Side-chain swaps in a minibinder against a RelE/StbE family toxin

The target was a RelE/StbE family addiction module toxin from Lactobacillales.

Target sequence: MKIRQTPAFKRDLKRYKKKHYDITKVKVAVECIISKDTYKLKTVYKDHSLKGNWQGYRELHIEDDWLLIYKIEKESITLVLTRTGKHDDLFD

Starting minibinder sequence: GQEEIDEYIRRRTEAIKAAYRAAKGDRALKRELKRSLRATVRLAQEAAEAGGRSVEVEVEEEEEDEEEDDEDVMVELEFKLMLLLLQ

Backbone model:
Amino acid sequence: MKIRQTPAFKRDLKRYKKKHYDITKVKVAVECIISKDTYKLKTVYKDHSLKGNWQGYRELHIEDDWLLIYKIEKESITLVLTRTGKHDDLFD
Amino acid sequence: GQEEIDEYIRRRTEAIKAAYRAAKGDRALKRELKRSLRATVRLAQEAAEAGGRSVEVEVEEEEEDEEEDDEDVMVELEFKLMLLLLQ
Repeated sequence: MKIRQTPAFKRDLKRYKKKHYDITKVKVAVECIISKDTYKLKTVYKDHSLKGNWQGYRELHIEDDWLLIYKIEKESITLVLTRTGKHDDLFD
Repeated sequence: GQEEIDEYIRRRTEAIKAAYRAAKGDRALKRELKRSLRATVRLAQEAAEAGGRSVEVEVEEEEEDEEEDDEDVMVELEFKLMLLLLQ
């Protein structure tokens, strides 16, 4: 499986590091996705599909208010890290 | 083996990060440490490829480093290393 980071995700990550968020938690969540730990994704990360404008994307909660938005592109077997950050920063 | 290379990369990364924090006000040293971290990323990428890992991290070749804040680049490289060491 390939991992790709969008430009927006890279900007989000830099922003949150400057706010002193522990970006290792993002790495741990990514590890959970790659290992396909479905039980932990559902129970710990509250992973679910997004709808509307975000159709085809998934989100999980790194913390209660800290989200990771991602997509799995099945044709290329690629995990696309799309956005990360607090709900209000991602959704206005 | 691969675990020994990964441990070397982790130790080298932490040493570079510590030196970067200590280099406040020394722009030339910070630039050199940024370059060293990039070299560490390349080493990690090469080691992951040689080890035949089942998960690949896409590494974009970026030559616009001089336009980005050094701190921003260090964060990007650090996270890229985290992803490379997962695999």

All structures and outcomes here came from computation, and none was measured in an experiment.

The first step swapped E to L at position 78, in the binder's third helix, and the variant was predicted to bind worse. E78 had only grazed the target's K17, and leucine made no stable contact. Opposite charges attract even without close packing, so the loss of an acid near that lysine may have been the cost. The starting design remained the parent, the best design so far and the base for the next swap.

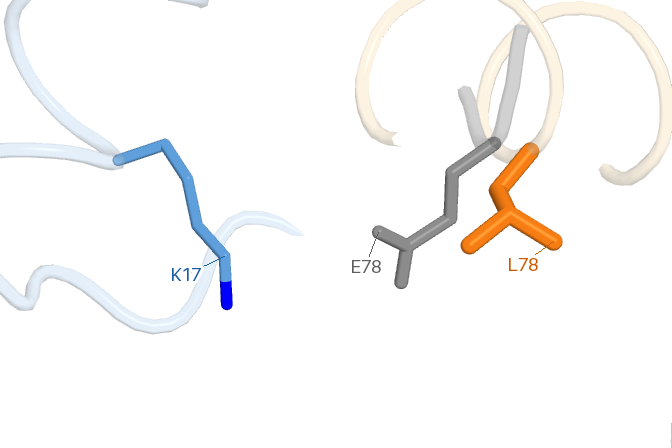
E to L at position 78, with the old side chain in gray, the new one in orange and the target's K17 in blue. Throughout, dashed lines are the polar contacts of just the one model drawn; the text counts only contacts that most of the models share.

Step 2 swapped D to E at position 72, in the same helix, giving a design that was predicted to bind better. D72 had rested against the target's K14 and formed a salt bridge with K18. Glutamate, with the same charge and one more methylene, lay against the target's K10, R11 and K14 instead. The binder's D69 also gained packing and a salt bridge with K14, while its E76 lost a bridge to that lysine and its F79 and L86 shed some packing. On balance, the longer acid seemed to suit this basic patch, and the variant became the parent.

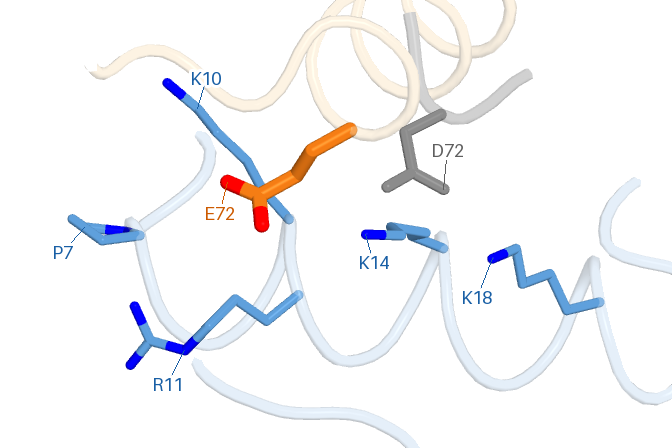
D to E at position 72, with the target's P7, K10, R11, K14 and K18.

Step 3 combined E to K at position 76 with M to N at position 82, both in the third helix. The pair was predicted to bind far worse and was dropped. E76 had formed a salt bridge with the target's K10, and M82 had nestled against its I23, T24 and K27. The variant could not be placed reliably on the target. Charge repulsion and lost hydrophobic packing were both plausible causes, but they could not be separated.

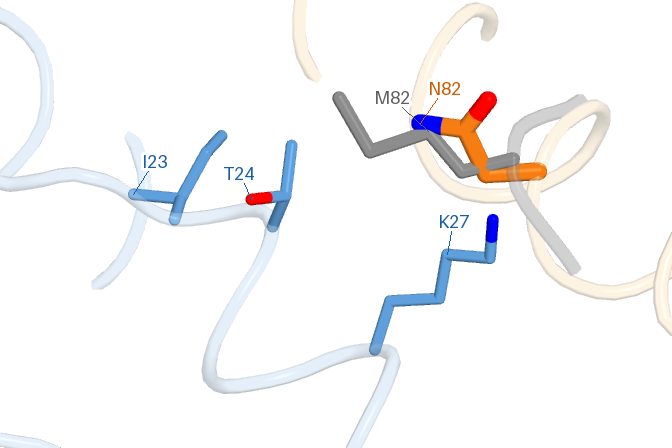
M to N at position 82, with the target's I23, T24 and K27.

With F to V at position 79, step 4 was predicted to bind far worse than the parent. F79 had reached from the third helix into a largely hydrophobic site formed by the target's F9, L13, V26, K27 and L81. The variant had no trustworthy pose to inspect, but valine was probably too small to fill the space left by the aromatic ring.

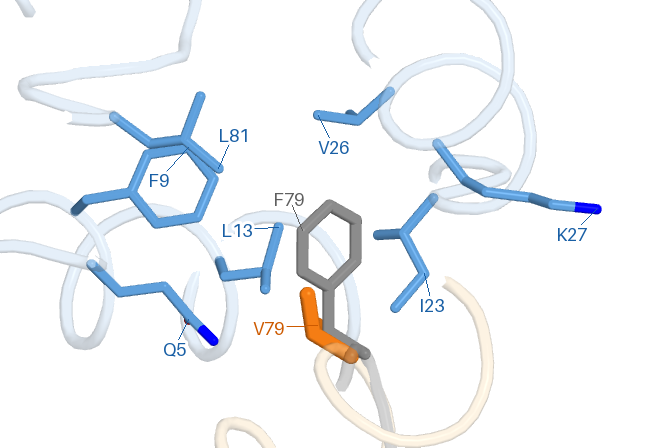
F to V at position 79, overlaid on the parent's pose, with target residues including F9, L13, V26, K27 and L81.

Step 5 swapped D to E at position 69, in the loop before the third helix, and was predicted to bind worse. Glutamate kept the salt bridge with the target's K14 but no longer packed against it, and the binder's E72 lost touch with the target's K10. The shorter acid apparently fitted more snugly here, although the same lengthening had helped at position 72.

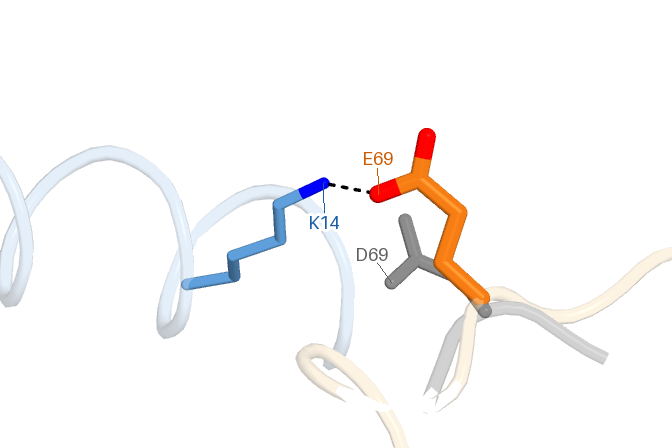
D to E at position 69, with the target's K14.

V to K at position 57, a loop residue, came in step 6, and the result was predicted to bind far worse. Valine had just brushed the target's I3, while lysine found no lasting partner. The pose shifted, costing the binder's S54 its backbone hydrogen bond with the target's M1, and V55 its packing against the target's I34. A long, charged side chain beside this hydrophobic spot may have unseated the loop.

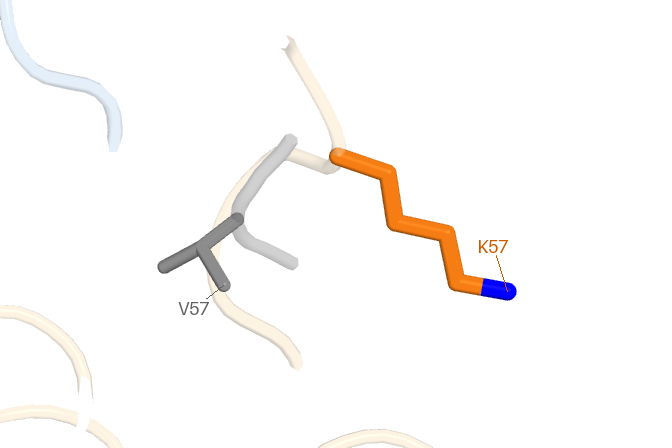
V to K at position 57, with the parent overlaid on the new pose.

Step 7 swapped V to I at position 55, in the same loop, and was predicted to bind about as well as the parent. Valine had touched the target's I34, and isoleucine touched both I34 and I3. This hydrophobic patch seemed to accept either branched side chain, so the parent stayed as it was.

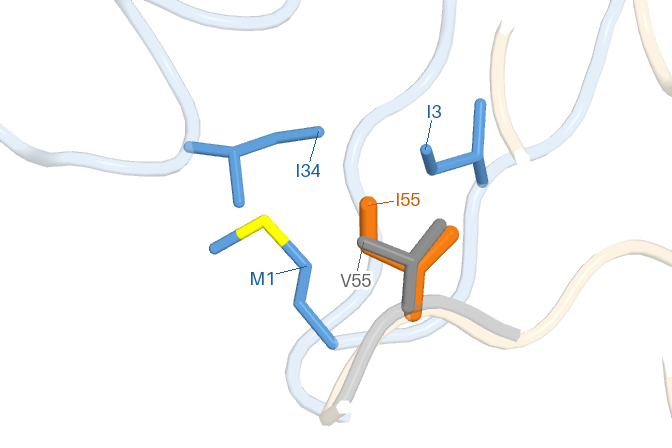
V to I at position 55, with the target's M1, I3 and I34.

After E to L at position 58 in step 8, the design was predicted to bind worse. This loop glutamate had lain against the target's R4, which leucine hardly reached. The pose moved, and the binder's D69 lost its hold on the target's K14, although E68 and E72 found salt bridges to the target's K14 and K18, respectively. An acid probably suited the neighboring arginine better than a hydrocarbon did.

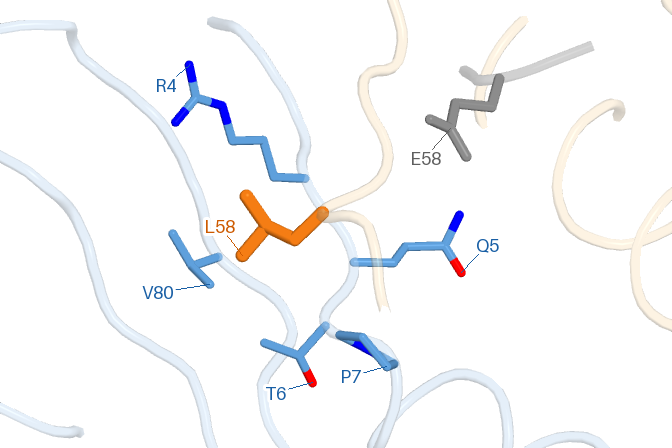
E to L at position 58, with the parent overlaid on the new pose and the target's R4, Q5, T6, P7 and V80.

Step 9, E to H at position 71 in the third helix, was predicted to bind worse. In the parent, E71 had packed against the target's K14 and formed a salt bridge with K18. Histidine kept neither contact, likely because its mostly neutral ring could not replace a negative charge among lysines.

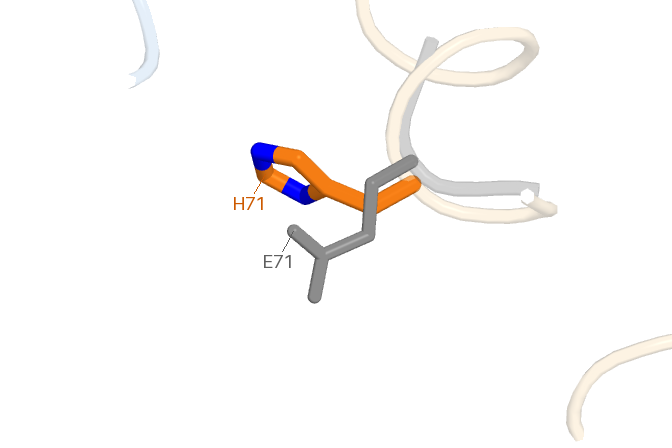
E to H at position 71, with the parent overlaid on the new pose.

Step 10 swapped E to Y at position 78, and this variant was predicted to bind far worse. In the current parent, E78 had a salt bridge with the target's K17, whereas tyrosine made no persistent contact. The binder's D69 also let go of the target's K14, and new salt bridges elsewhere did not compensate. Both leucine and tyrosine had now fallen short here, suggesting that the negative charge mattered.

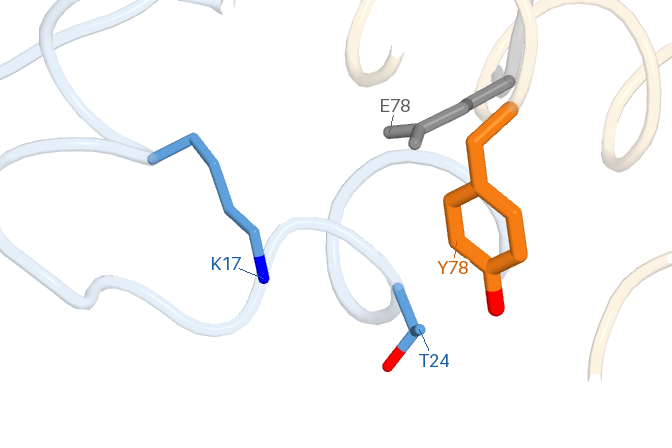
E to Y at position 78, with the target's K17 and T24.

E to K at position 71 and Q to Y at position 87 came together in step 11, which was predicted to bind worse. K71 lost the salt bridge with the target's K18 and only skimmed K14. At the binder's C-terminus, Q87 had lightly touched the target's E31, while Y87 packed against its K27 and formed a hydrogen bond there. The charge reversal may have outweighed those new contacts, in keeping with step 9, but neither swap was tested alone.

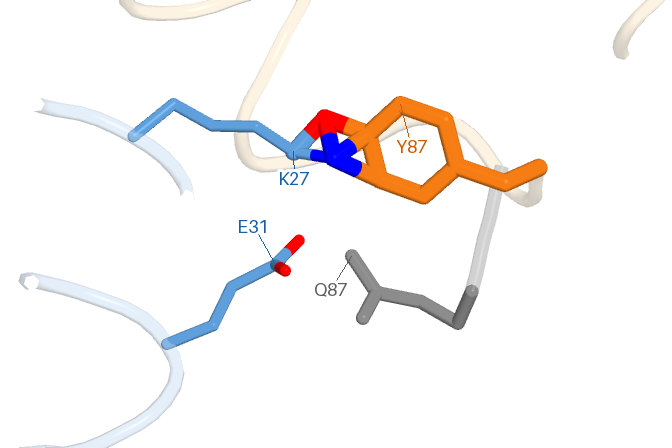
Q to Y at position 87, with the parent overlaid on the new pose and the target's K27 and E31.

Step 12 swapped L to P at position 86, in the tail after the third helix. The variant was predicted to bind better and became the parent. Neither leucine nor proline held a stable contact with the target, so the contacts did not explain the gain. Proline restricts the backbone and might have steadied the tail.

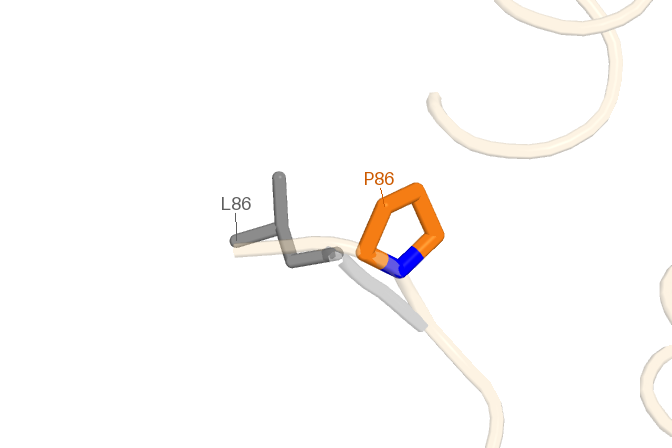
L to P at position 86.

Step 13 paired E to D at position 76 with L to V at position 81, both in the third helix, and the design was predicted to bind better. D76 kept the packing and salt bridge with the target's K10 but lost a backbone hydrogen bond to Q5. Binder position 81 had no regular contact before or after. The binder's M82 and L85 gained backbone hydrogen bonds to the target's K27, although its K80 came near the like-charged K10. The helix may have settled more favorably, but neither swap could be credited alone. Both were carried forward.

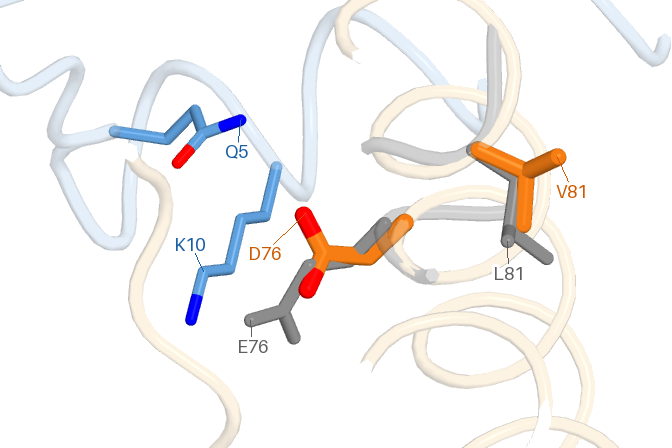
E to D at position 76 and L to V at position 81, with the target's Q5 and K10.

In step 14, S to G at position 54 left predicted binding about the same, and the parent was kept. Both residues formed a backbone-to-backbone hydrogen bond with the target's M1. Such a bond needs no side chain, which probably made the serine in this loop dispensable.

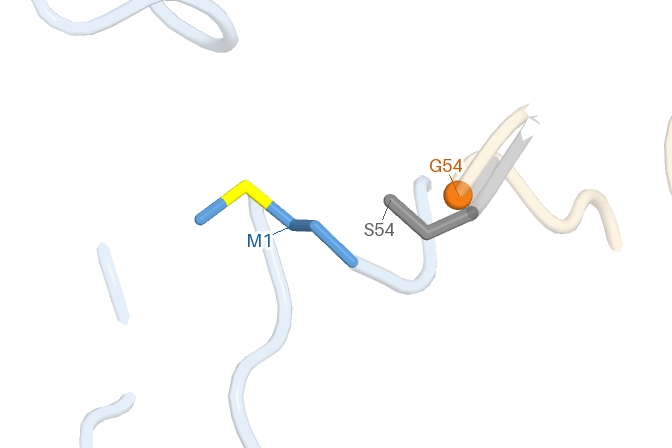
S to G at position 54, with the target's M1.

Step 15 swapped A to K at position 28, in the second helix, and was predicted to bind much like the parent. Neither residue engaged the target steadily, so the added charge presumably had little to act on.

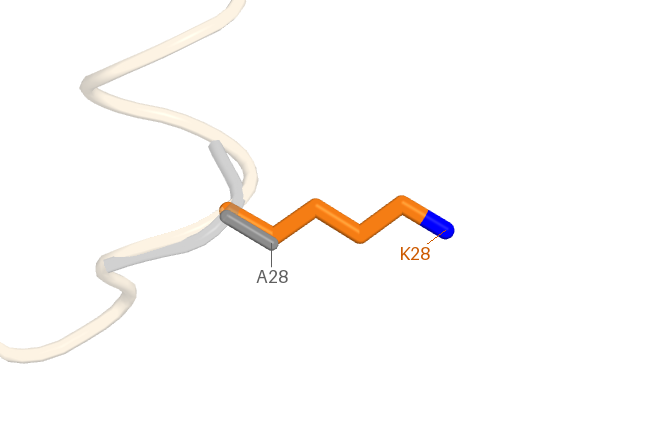
A to K at position 28.

S to E at position 36, also in the second helix, made no appreciable difference to predicted binding in step 16. Like serine, glutamate had no consistent target partner, suggesting that extra negative charge was of little use without a basic residue in reach.

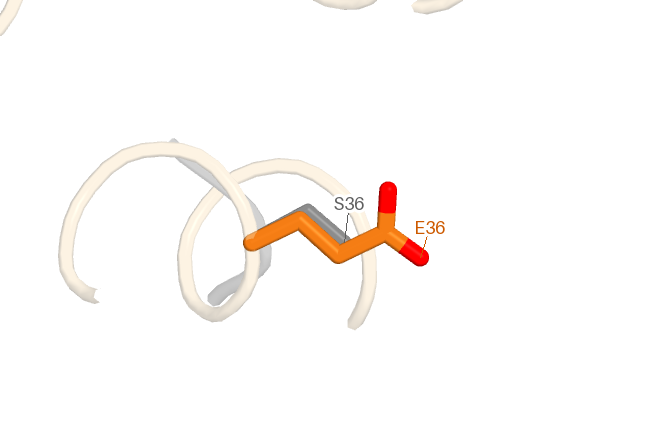
S to E at position 36.

Step 17 combined S to G at position 54 with V to I at position 55, and was predicted to bind about as well as the parent, which was retained. G54 preserved the backbone bond with the target's M1, and I55 lay against the target's I3 and I34, as valine did in this parent. Swaps that had been neutral separately were also neutral together.

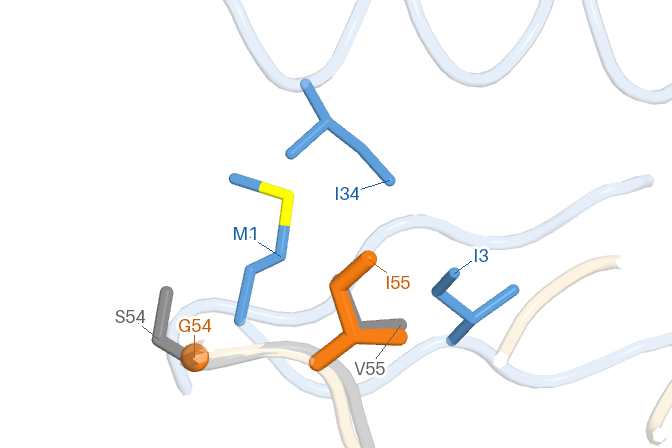
S to G at position 54 and V to I at position 55, with the target's M1, I3 and I34.

The best design overall came from step 13 and was predicted to bind far better than the start. It carried D to E at position 72, E to D at position 76, L to V at position 81 and L to P at position 86.

Final sequence: GQEEIDEYIRRRTEAIKAAYRAAKGDRALKRELKRSLRATVRLAQEAAEAGGRSVEVEVEEEEEDEEEDDEEVMVDLEFKVMLLLPQ

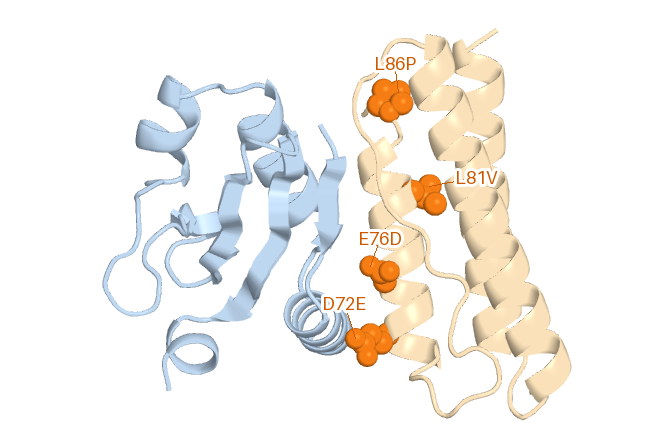
The final complex, with the target in pale blue, the binder in pale orange and the side chains that differ from the start as orange spheres.

The predictions favored a helix with a hydrophobic anchor and well-placed acids. The anchor was the large aromatic F79, supported by the binder's V75, M82 and L83. Acids at binder positions 69, 71, 72, 76 and 78 faced the target's basic stretch of K10, R11, K14 and K17. Their length mattered: aspartate was preferred at 69 and glutamate at 72, while aspartate at 76 was tested only alongside valine at 81. Proline was favored at 86, for reasons the contacts left open.

The predictions also favored a loop whose backbone, at positions 54 and 56, bonded to the target's M1 and I3, with a branched hydrophobic residue at 55, valine at 57 and an acid at 58. They argued against shrinking F79, putting lysine at 57, or replacing the interface acids with neutral or positive side chains.